Biochemist: The site on this bacterial Trm112 family protein mixes greasy side chains with charged ones and exposed backbone. A nanobody has to cover the hydrophobic parts without leaving polar groups stranded away from water.

The target sequence is: MRAEVSLHPCPKGSLLKPLIPKPMIDKELLEILVCPETGEPLEEAGREIIVRLNELVELGTLVDRSGERVSEKIEGGLICRGGEYLYPVRENIPILLIENSIPVA

The starting nanobody is: QVKLEESGGGLVQAGRSLRLSCAASEHISSSYVVGWFRQAPGKERESVAVIQLIYDVISYADSVKGRFTISRDNAKKTLYLQMNSLKPEDTAVYYCAAFNILSPEDDSWGQGTQVTVSS

Structural biologist: The structures, and every verdict on whether binding rises, falls or holds, are computed rather than measured. Numbering runs sequentially along each chain and follows no antibody scheme.

Biochemist: The nanobody mutant Leu102Tyr + Pro104Leu binds about as well as the start. True or false?

Structural biologist: False; it is predicted to bind far worse. In the starting CDR3, Leu102 grazes the target's Ile49, Arg52 and Val104, while Pro104 rests against that arginine. The mutant has no reliable pose. Losing proline's rigidity may unsettle the loop, but the replacements cannot be judged separately.

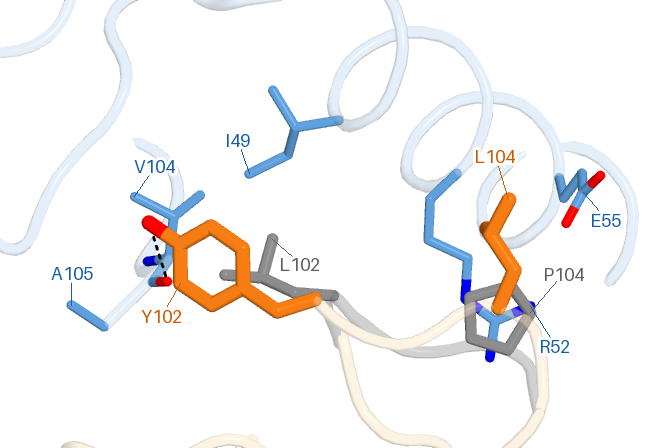
Leu102Tyr + Pro104Leu near target Ile49, Arg52 and Val104, with old side chains gray, new ones orange and target residues blue. Each close-up shows one of several predicted models, with close polar atoms joined by dashes; the text counts only contacts that most of the models share.

Biochemist: Does Leu102Lys + Pro104Tyr hold the target more firmly?

Structural biologist: No, much less firmly in the prediction. Again there is no dependable pose to read. Both pairs remove the proline beside target Arg52, a possible common cause. The start remains the working design.

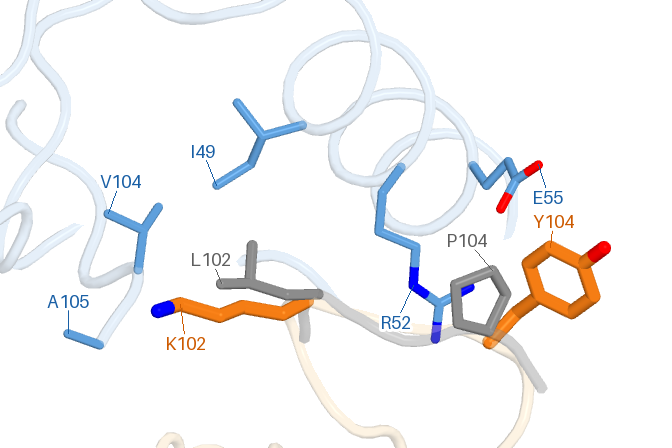
Leu102Lys + Pro104Tyr near target Ile49, Arg52 and Val104.

Biochemist: Is Ile101Met enhancing, neutral or detrimental for affinity?

Structural biologist: Detrimental, as modelled. Ile101 in CDR3 hydrogen-bonds to target Arg52 through its backbone, which methionine could also do. Perhaps the branched isoleucine steadies the loop better, though the mutant's placement is too uncertain to tell.

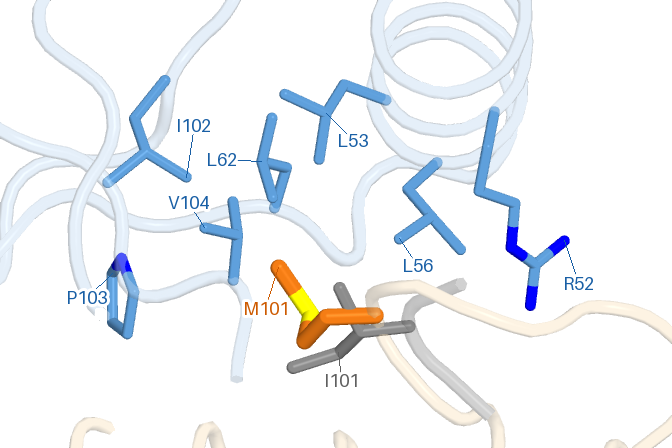
Ile101Met beside target Arg52, Leu53, Leu56 and Val104.

Biochemist: Is Ile54Phe predicted to be the better binder?

Structural biologist: Yes, by a large margin. In CDR2, Ile54 lies against only the target's Pro103, whereas phenylalanine also reaches Glu84, Tyr85 and Ala105. The broad ring probably covers a surface that isoleucine cannot span. Elsewhere, binder Ser59 gains contact with target Val63, while binder Val50 leaves target Thr61 and binder Gln52 loses its hydrogen bond to the target's Pro103 backbone. This becomes the working design.

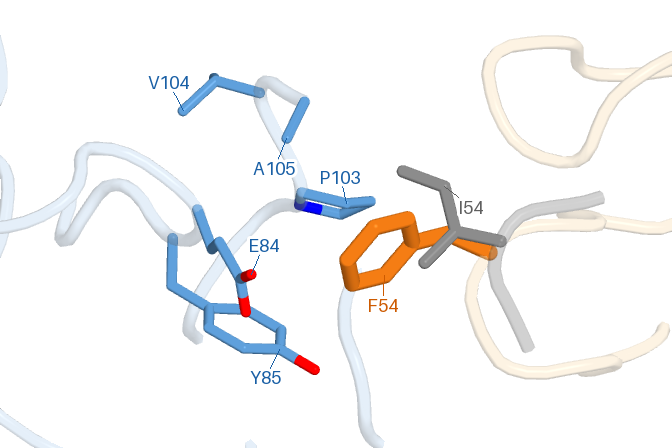
Ile54Phe with target Glu84, Tyr85, Pro103 and Ala105.

Biochemist: Compared with that design, does Leu102Arg + Ser103Arg improve binding?

Structural biologist: Yes, predicted binding improves. Leu102, by now nestled against target Ile49 and Val104, gives way to an arginine that hydrogen-bonds to the backbone of target Gly83 and Val104. Its long reach and hydrogen-bond donors plausibly suit exposed carbonyls. Binder residue 103 only brushes target Arg52 before and after, and Ser31 in CDR1 gains a bond to the target's Ala105 backbone. Both arginines are carried forward.

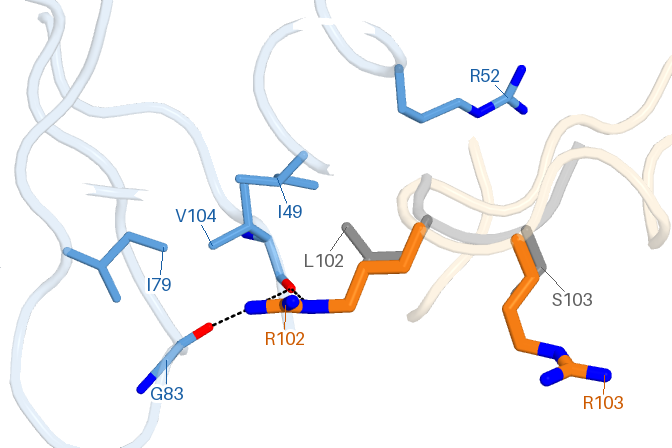
Leu102Arg + Ser103Arg with target Ile49, Arg52, Gly83 and Val104.

Biochemist: Should I expect Ile101Gly + Arg102Trp to leave binding intact or change it?

Structural biologist: Expect a large change for the worse. Glycine removes the side chain that now leans on target Val104, and tryptophan displaces the arginine bonded to the target backbone. No credible pose emerges; a looser loop, lost bonds and added bulk could all contribute.

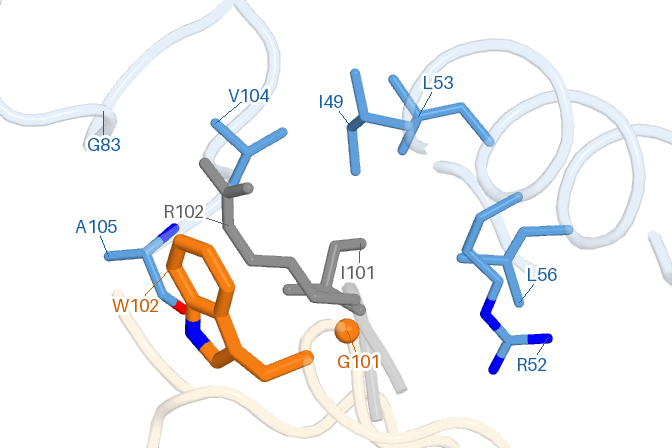
Ile101Gly + Arg102Trp laid onto the earlier design's pose, near target Leu56, Gly83 and Val104.

Biochemist: Tyr55Lys + Ile101Trp and the working design bind about equally. True or false?

Structural biologist: False; computed binding is far worse. Tyr55 in CDR2 hydrogen-bonds to target Arg65 and Tyr85 and lies against both and Pro103. Lysine scarcely reaches Tyr85, and its positive charge may be unwelcome near Arg65. Trp101 adds target Ala105 to the Val104 contact. Binder Ser31 loses its bond to Ala105, and at target Gly67, binder Val57 loses contact while Ser59 gains a backbone bond. Neither replacement can be blamed alone.

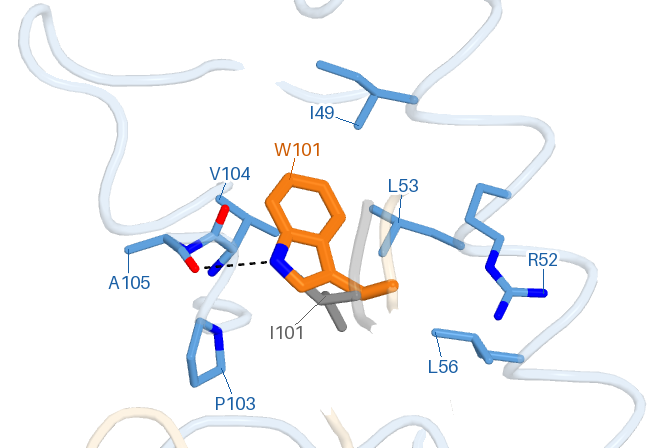
The Ile101Trp replacement with target Leu53, Leu56, Val104 and Ala105.

Biochemist: I'm curious whether Asp107Arg leaves the target more firmly bound.

Structural biologist: No, less firmly, according to the model. Asp107 in CDR3 forms a salt bridge with target Arg52. With the charge reversed, the nanobody adopts a different pose, pairing Arg107 with target Asp26 and Glu28. Repulsion from Arg52 may drive that move.

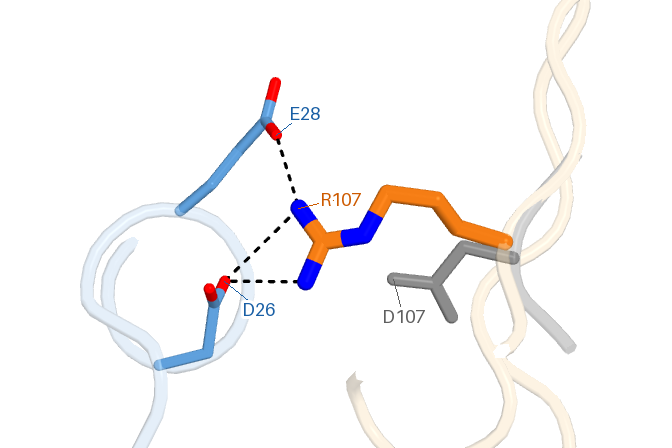
Asp107Arg with target Asp26 and Glu28, the old binder laid onto the new pose.

Biochemist: How would you classify the effect of Ser59Arg on affinity?

Structural biologist: Strongly detrimental in the prediction. Ser59 in CDR2 touches target Val63 and hydrogen-bonds to Arg69. Arginine keeps the Val63 contact and bonds to the target's Gly60 backbone, but presses its positive charge close to Arg69, which probably outweighs the new bond. Framework Ser47 also stops packing against Gly60.

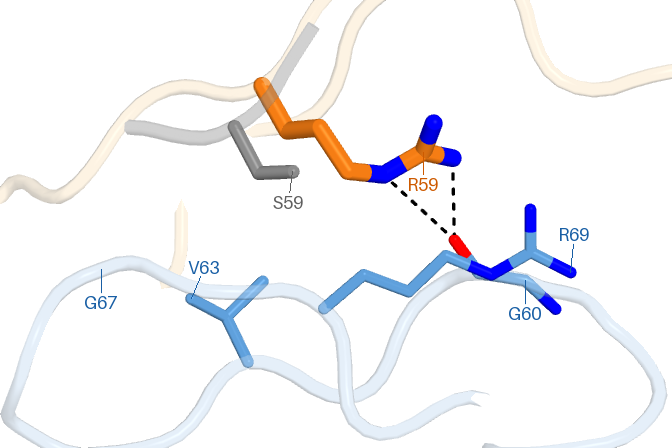
Ser59Arg among target Gly60, Val63, Gly67 and Arg69.

Biochemist: Is Arg102Leu predicted to bind better?

Structural biologist: No, worse. Leucine trades the bonds to the target's Gly83 and Val104 backbone for nonpolar contact with Ile49 and Val104, and binder Tyr55 loses its bond to target Tyr85. Because binder Arg103 stays, this reversal shows that Arg102 makes a contribution of its own.

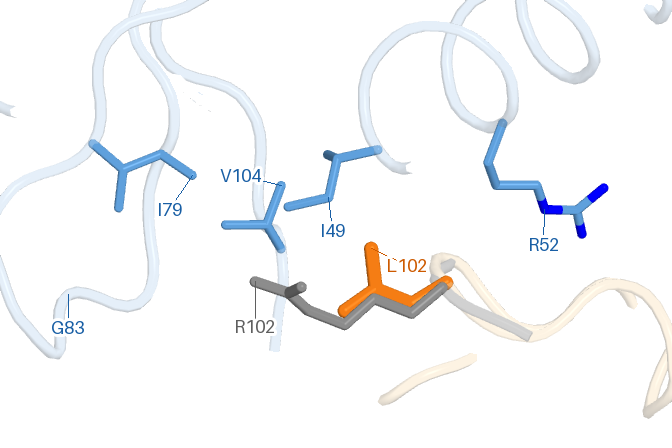
Arg102Leu with target Ile49, Gly83 and Val104.

Biochemist: Does Arg102Thr improve on the working design?

Structural biologist: No, modelled binding declines sharply. Threonine contacts only target Ile49, and the bond from binder Ser31 to target Ala105 disappears. Although polar, threonine seems too short to reach the backbone groups that arginine uses.

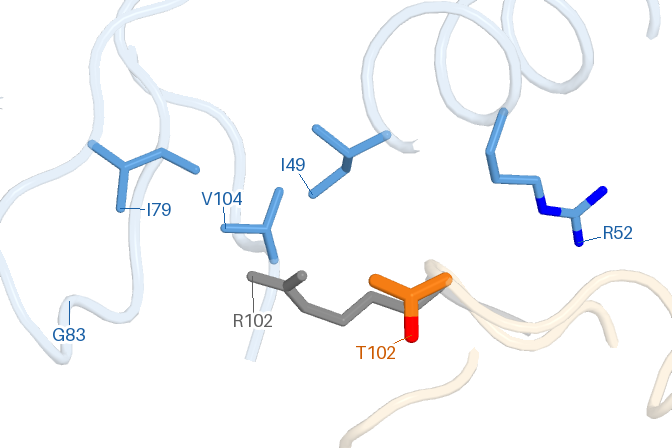
Arg102Thr with target Ile49, Gly83 and Val104.

Biochemist: Would Phe54Arg preserve binding or alter it?

Structural biologist: It is expected to leave binding about the same. The ring's contacts with target Tyr85, Pro103 and Ala105 give way to packing against Pro103 and a hydrogen bond to the Ala105 backbone, while binder Ser59 parts from target Val63. The new bond may offset the lost packing. Phe54 stays.

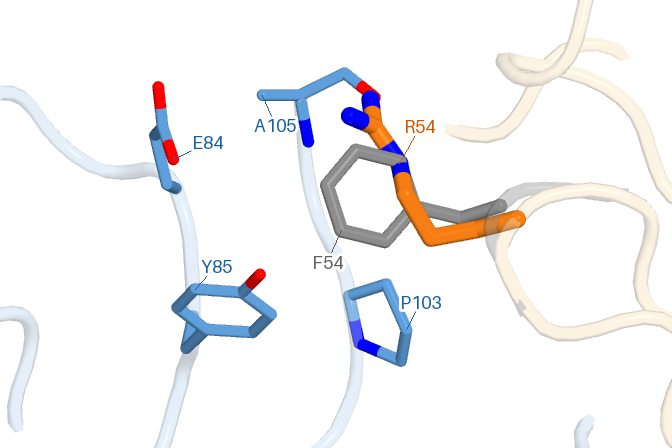
Phe54Arg with target Tyr85, Pro103 and Ala105.

Biochemist: True or false: Tyr55Ile binds about as well as the working design?

Structural biologist: False; it is predicted to bind better. Isoleucine keeps contact with target Arg65, Tyr85 and Pro103 without tyrosine's hydrogen bonds. Those bonds may have done little to repay the cost of taking a hydroxyl out of water. Binder Gln52 also takes over from Ser59 against target Val63. Ile55 joins the working design.

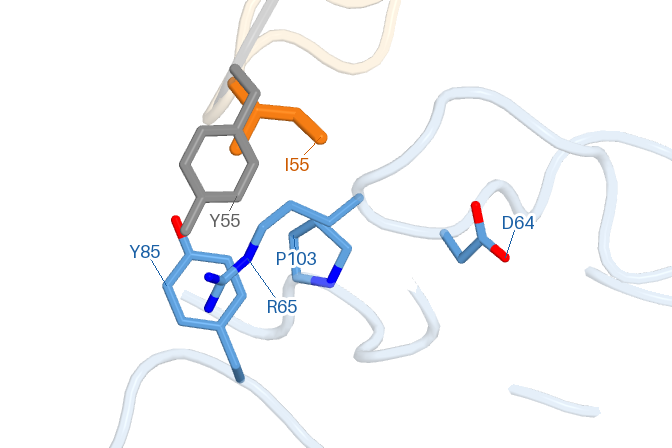
Tyr55Ile with target Arg65, Tyr85 and Pro103.

Biochemist: Does Val33Ala + Ile101Tyr give a firmer hold?

Structural biologist: No, the computed hold is much weaker. Residue 33 in CDR1 only skims target Thr61 either way. Ile101 now sits against target Leu53, Leu56 and Val104; tyrosine keeps just Leu56 of these and adds Leu62, while binder Ser59 regains target Val63. The larger ring may fit this hydrophobic patch poorly, but an effect of Ala33 cannot be excluded.

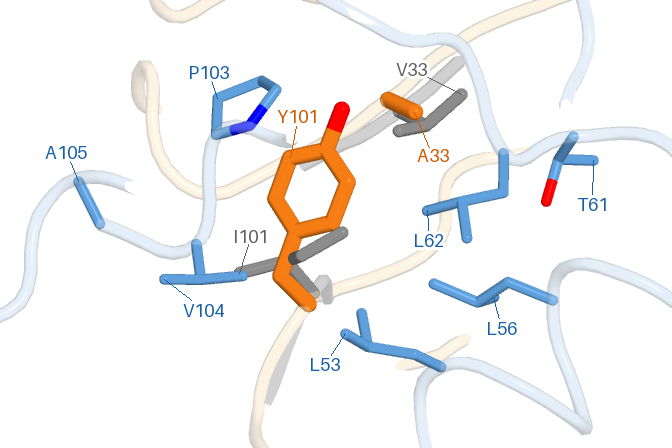
Val33Ala + Ile101Tyr with target Leu53, Leu56, Thr61, Leu62 and Val104.

Biochemist: Is Asp107Asn enhancing, neutral or detrimental?

Structural biologist: Severely detrimental to predicted affinity. Asparagine has nearly aspartate's shape but lacks the charge for the salt bridge to target Arg52. That points to the charge as important, although the mutant yields no trustworthy pose.

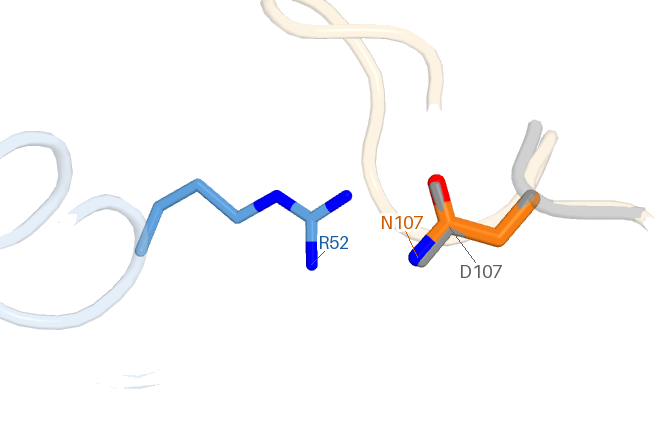
Asp107Asn laid onto the earlier design's pose, beside target Arg52.

Biochemist: Is Asp107Gln the better binder?

Structural biologist: No, it is predicted to be far worse than the working design, and its placement is also unresolved. A longer neutral amide apparently cannot stand in for the carboxylate facing target Arg52 either.

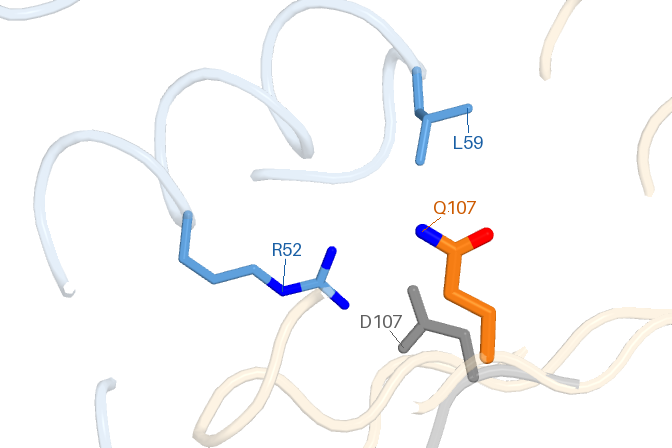
Asp107Gln laid onto the earlier design's pose, near target Arg52 and Leu59.

Biochemist: Does binding improve with Phe99Leu?

Structural biologist: No, modelled binding is on a par. Phe99 in CDR3 covers target Leu56, Leu59 and Thr61. Leucine gives up Leu59, and binder Ile101 slips off target Leu53, yet the smaller hydrophobic side chain seems sufficient. Phe99 is retained.

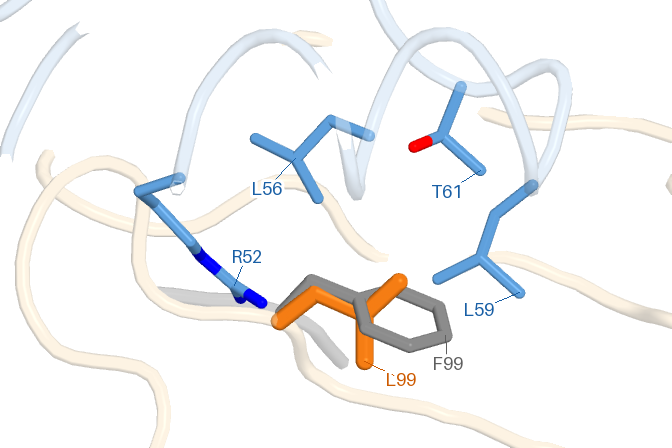
Phe99Leu with target Leu56, Leu59 and Thr61.

Biochemist: Should I expect Phe54Tyr to change binding?

Structural biologist: Expect it to stay about the same. Both rings lie against target Glu84, Tyr85, Pro103 and Ala105. Tyrosine adds a hydrogen bond to Glu84, which perhaps only substitutes for bonds to water. The working design keeps Phe54.

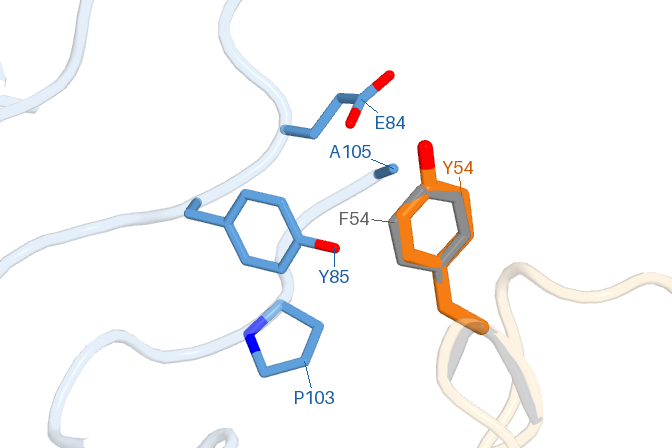
Phe54Tyr with target Glu84, Tyr85, Pro103 and Ala105.

Biochemist: Which design comes out best overall?

Structural biologist: The one carrying Ile54Phe + Tyr55Ile + Leu102Arg + Ser103Arg. It is predicted to bind far better than the start, with a confidently modelled interface.

Its sequence is: QVKLEESGGGLVQAGRSLRLSCAASEHISSSYVVGWFRQAPGKERESVAVIQLFIDVISYADSVKGRFTISRDNAKKTLYLQMNSLKPEDTAVYYCAAFNIRRPEDDSWGQGTQVTVSS

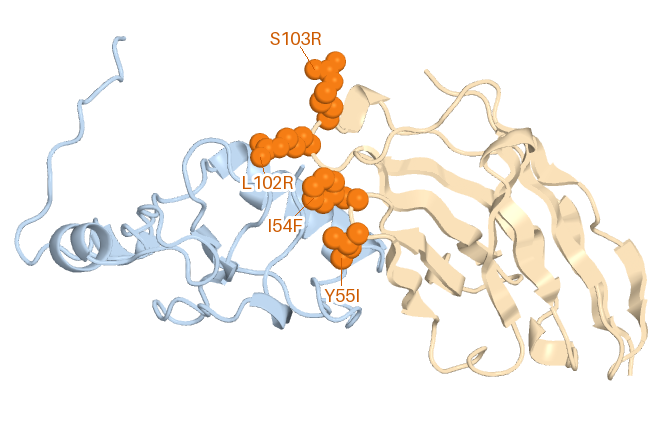
The whole final complex, with the target pale blue, the binder pale orange and side chains that differ from the start as orange spheres.

Biochemist: So what does this target want from a binder?

Structural biologist: In CDR2, the predictions favor broad coverage around target Tyr85 and Pro103. At binder position 54, phenylalanine does much better than isoleucine, with tyrosine and arginine comparable to it, while at 55 isoleucine is preferred to tyrosine. At 59 they favor serine, a small, neutral partner for target Arg69.

In CDR3, they favor aspartate at 107 to pair with target Arg52, arginine at 102 to reach the backbone at target Val104, and isoleucine at 101 against target Leu53, Leu56 and Val104. Position 99 accepts phenylalanine or leucine, and binder Arg103 has no demonstrated benefit of its own.

They argue against neutralizing or reversing the charge at 107, placing a positive charge beside target Arg69, or shortening the side chain at 102. Aromatics or glycine at 101 and removal of binder Pro104 also look risky, though that evidence comes only from paired replacements.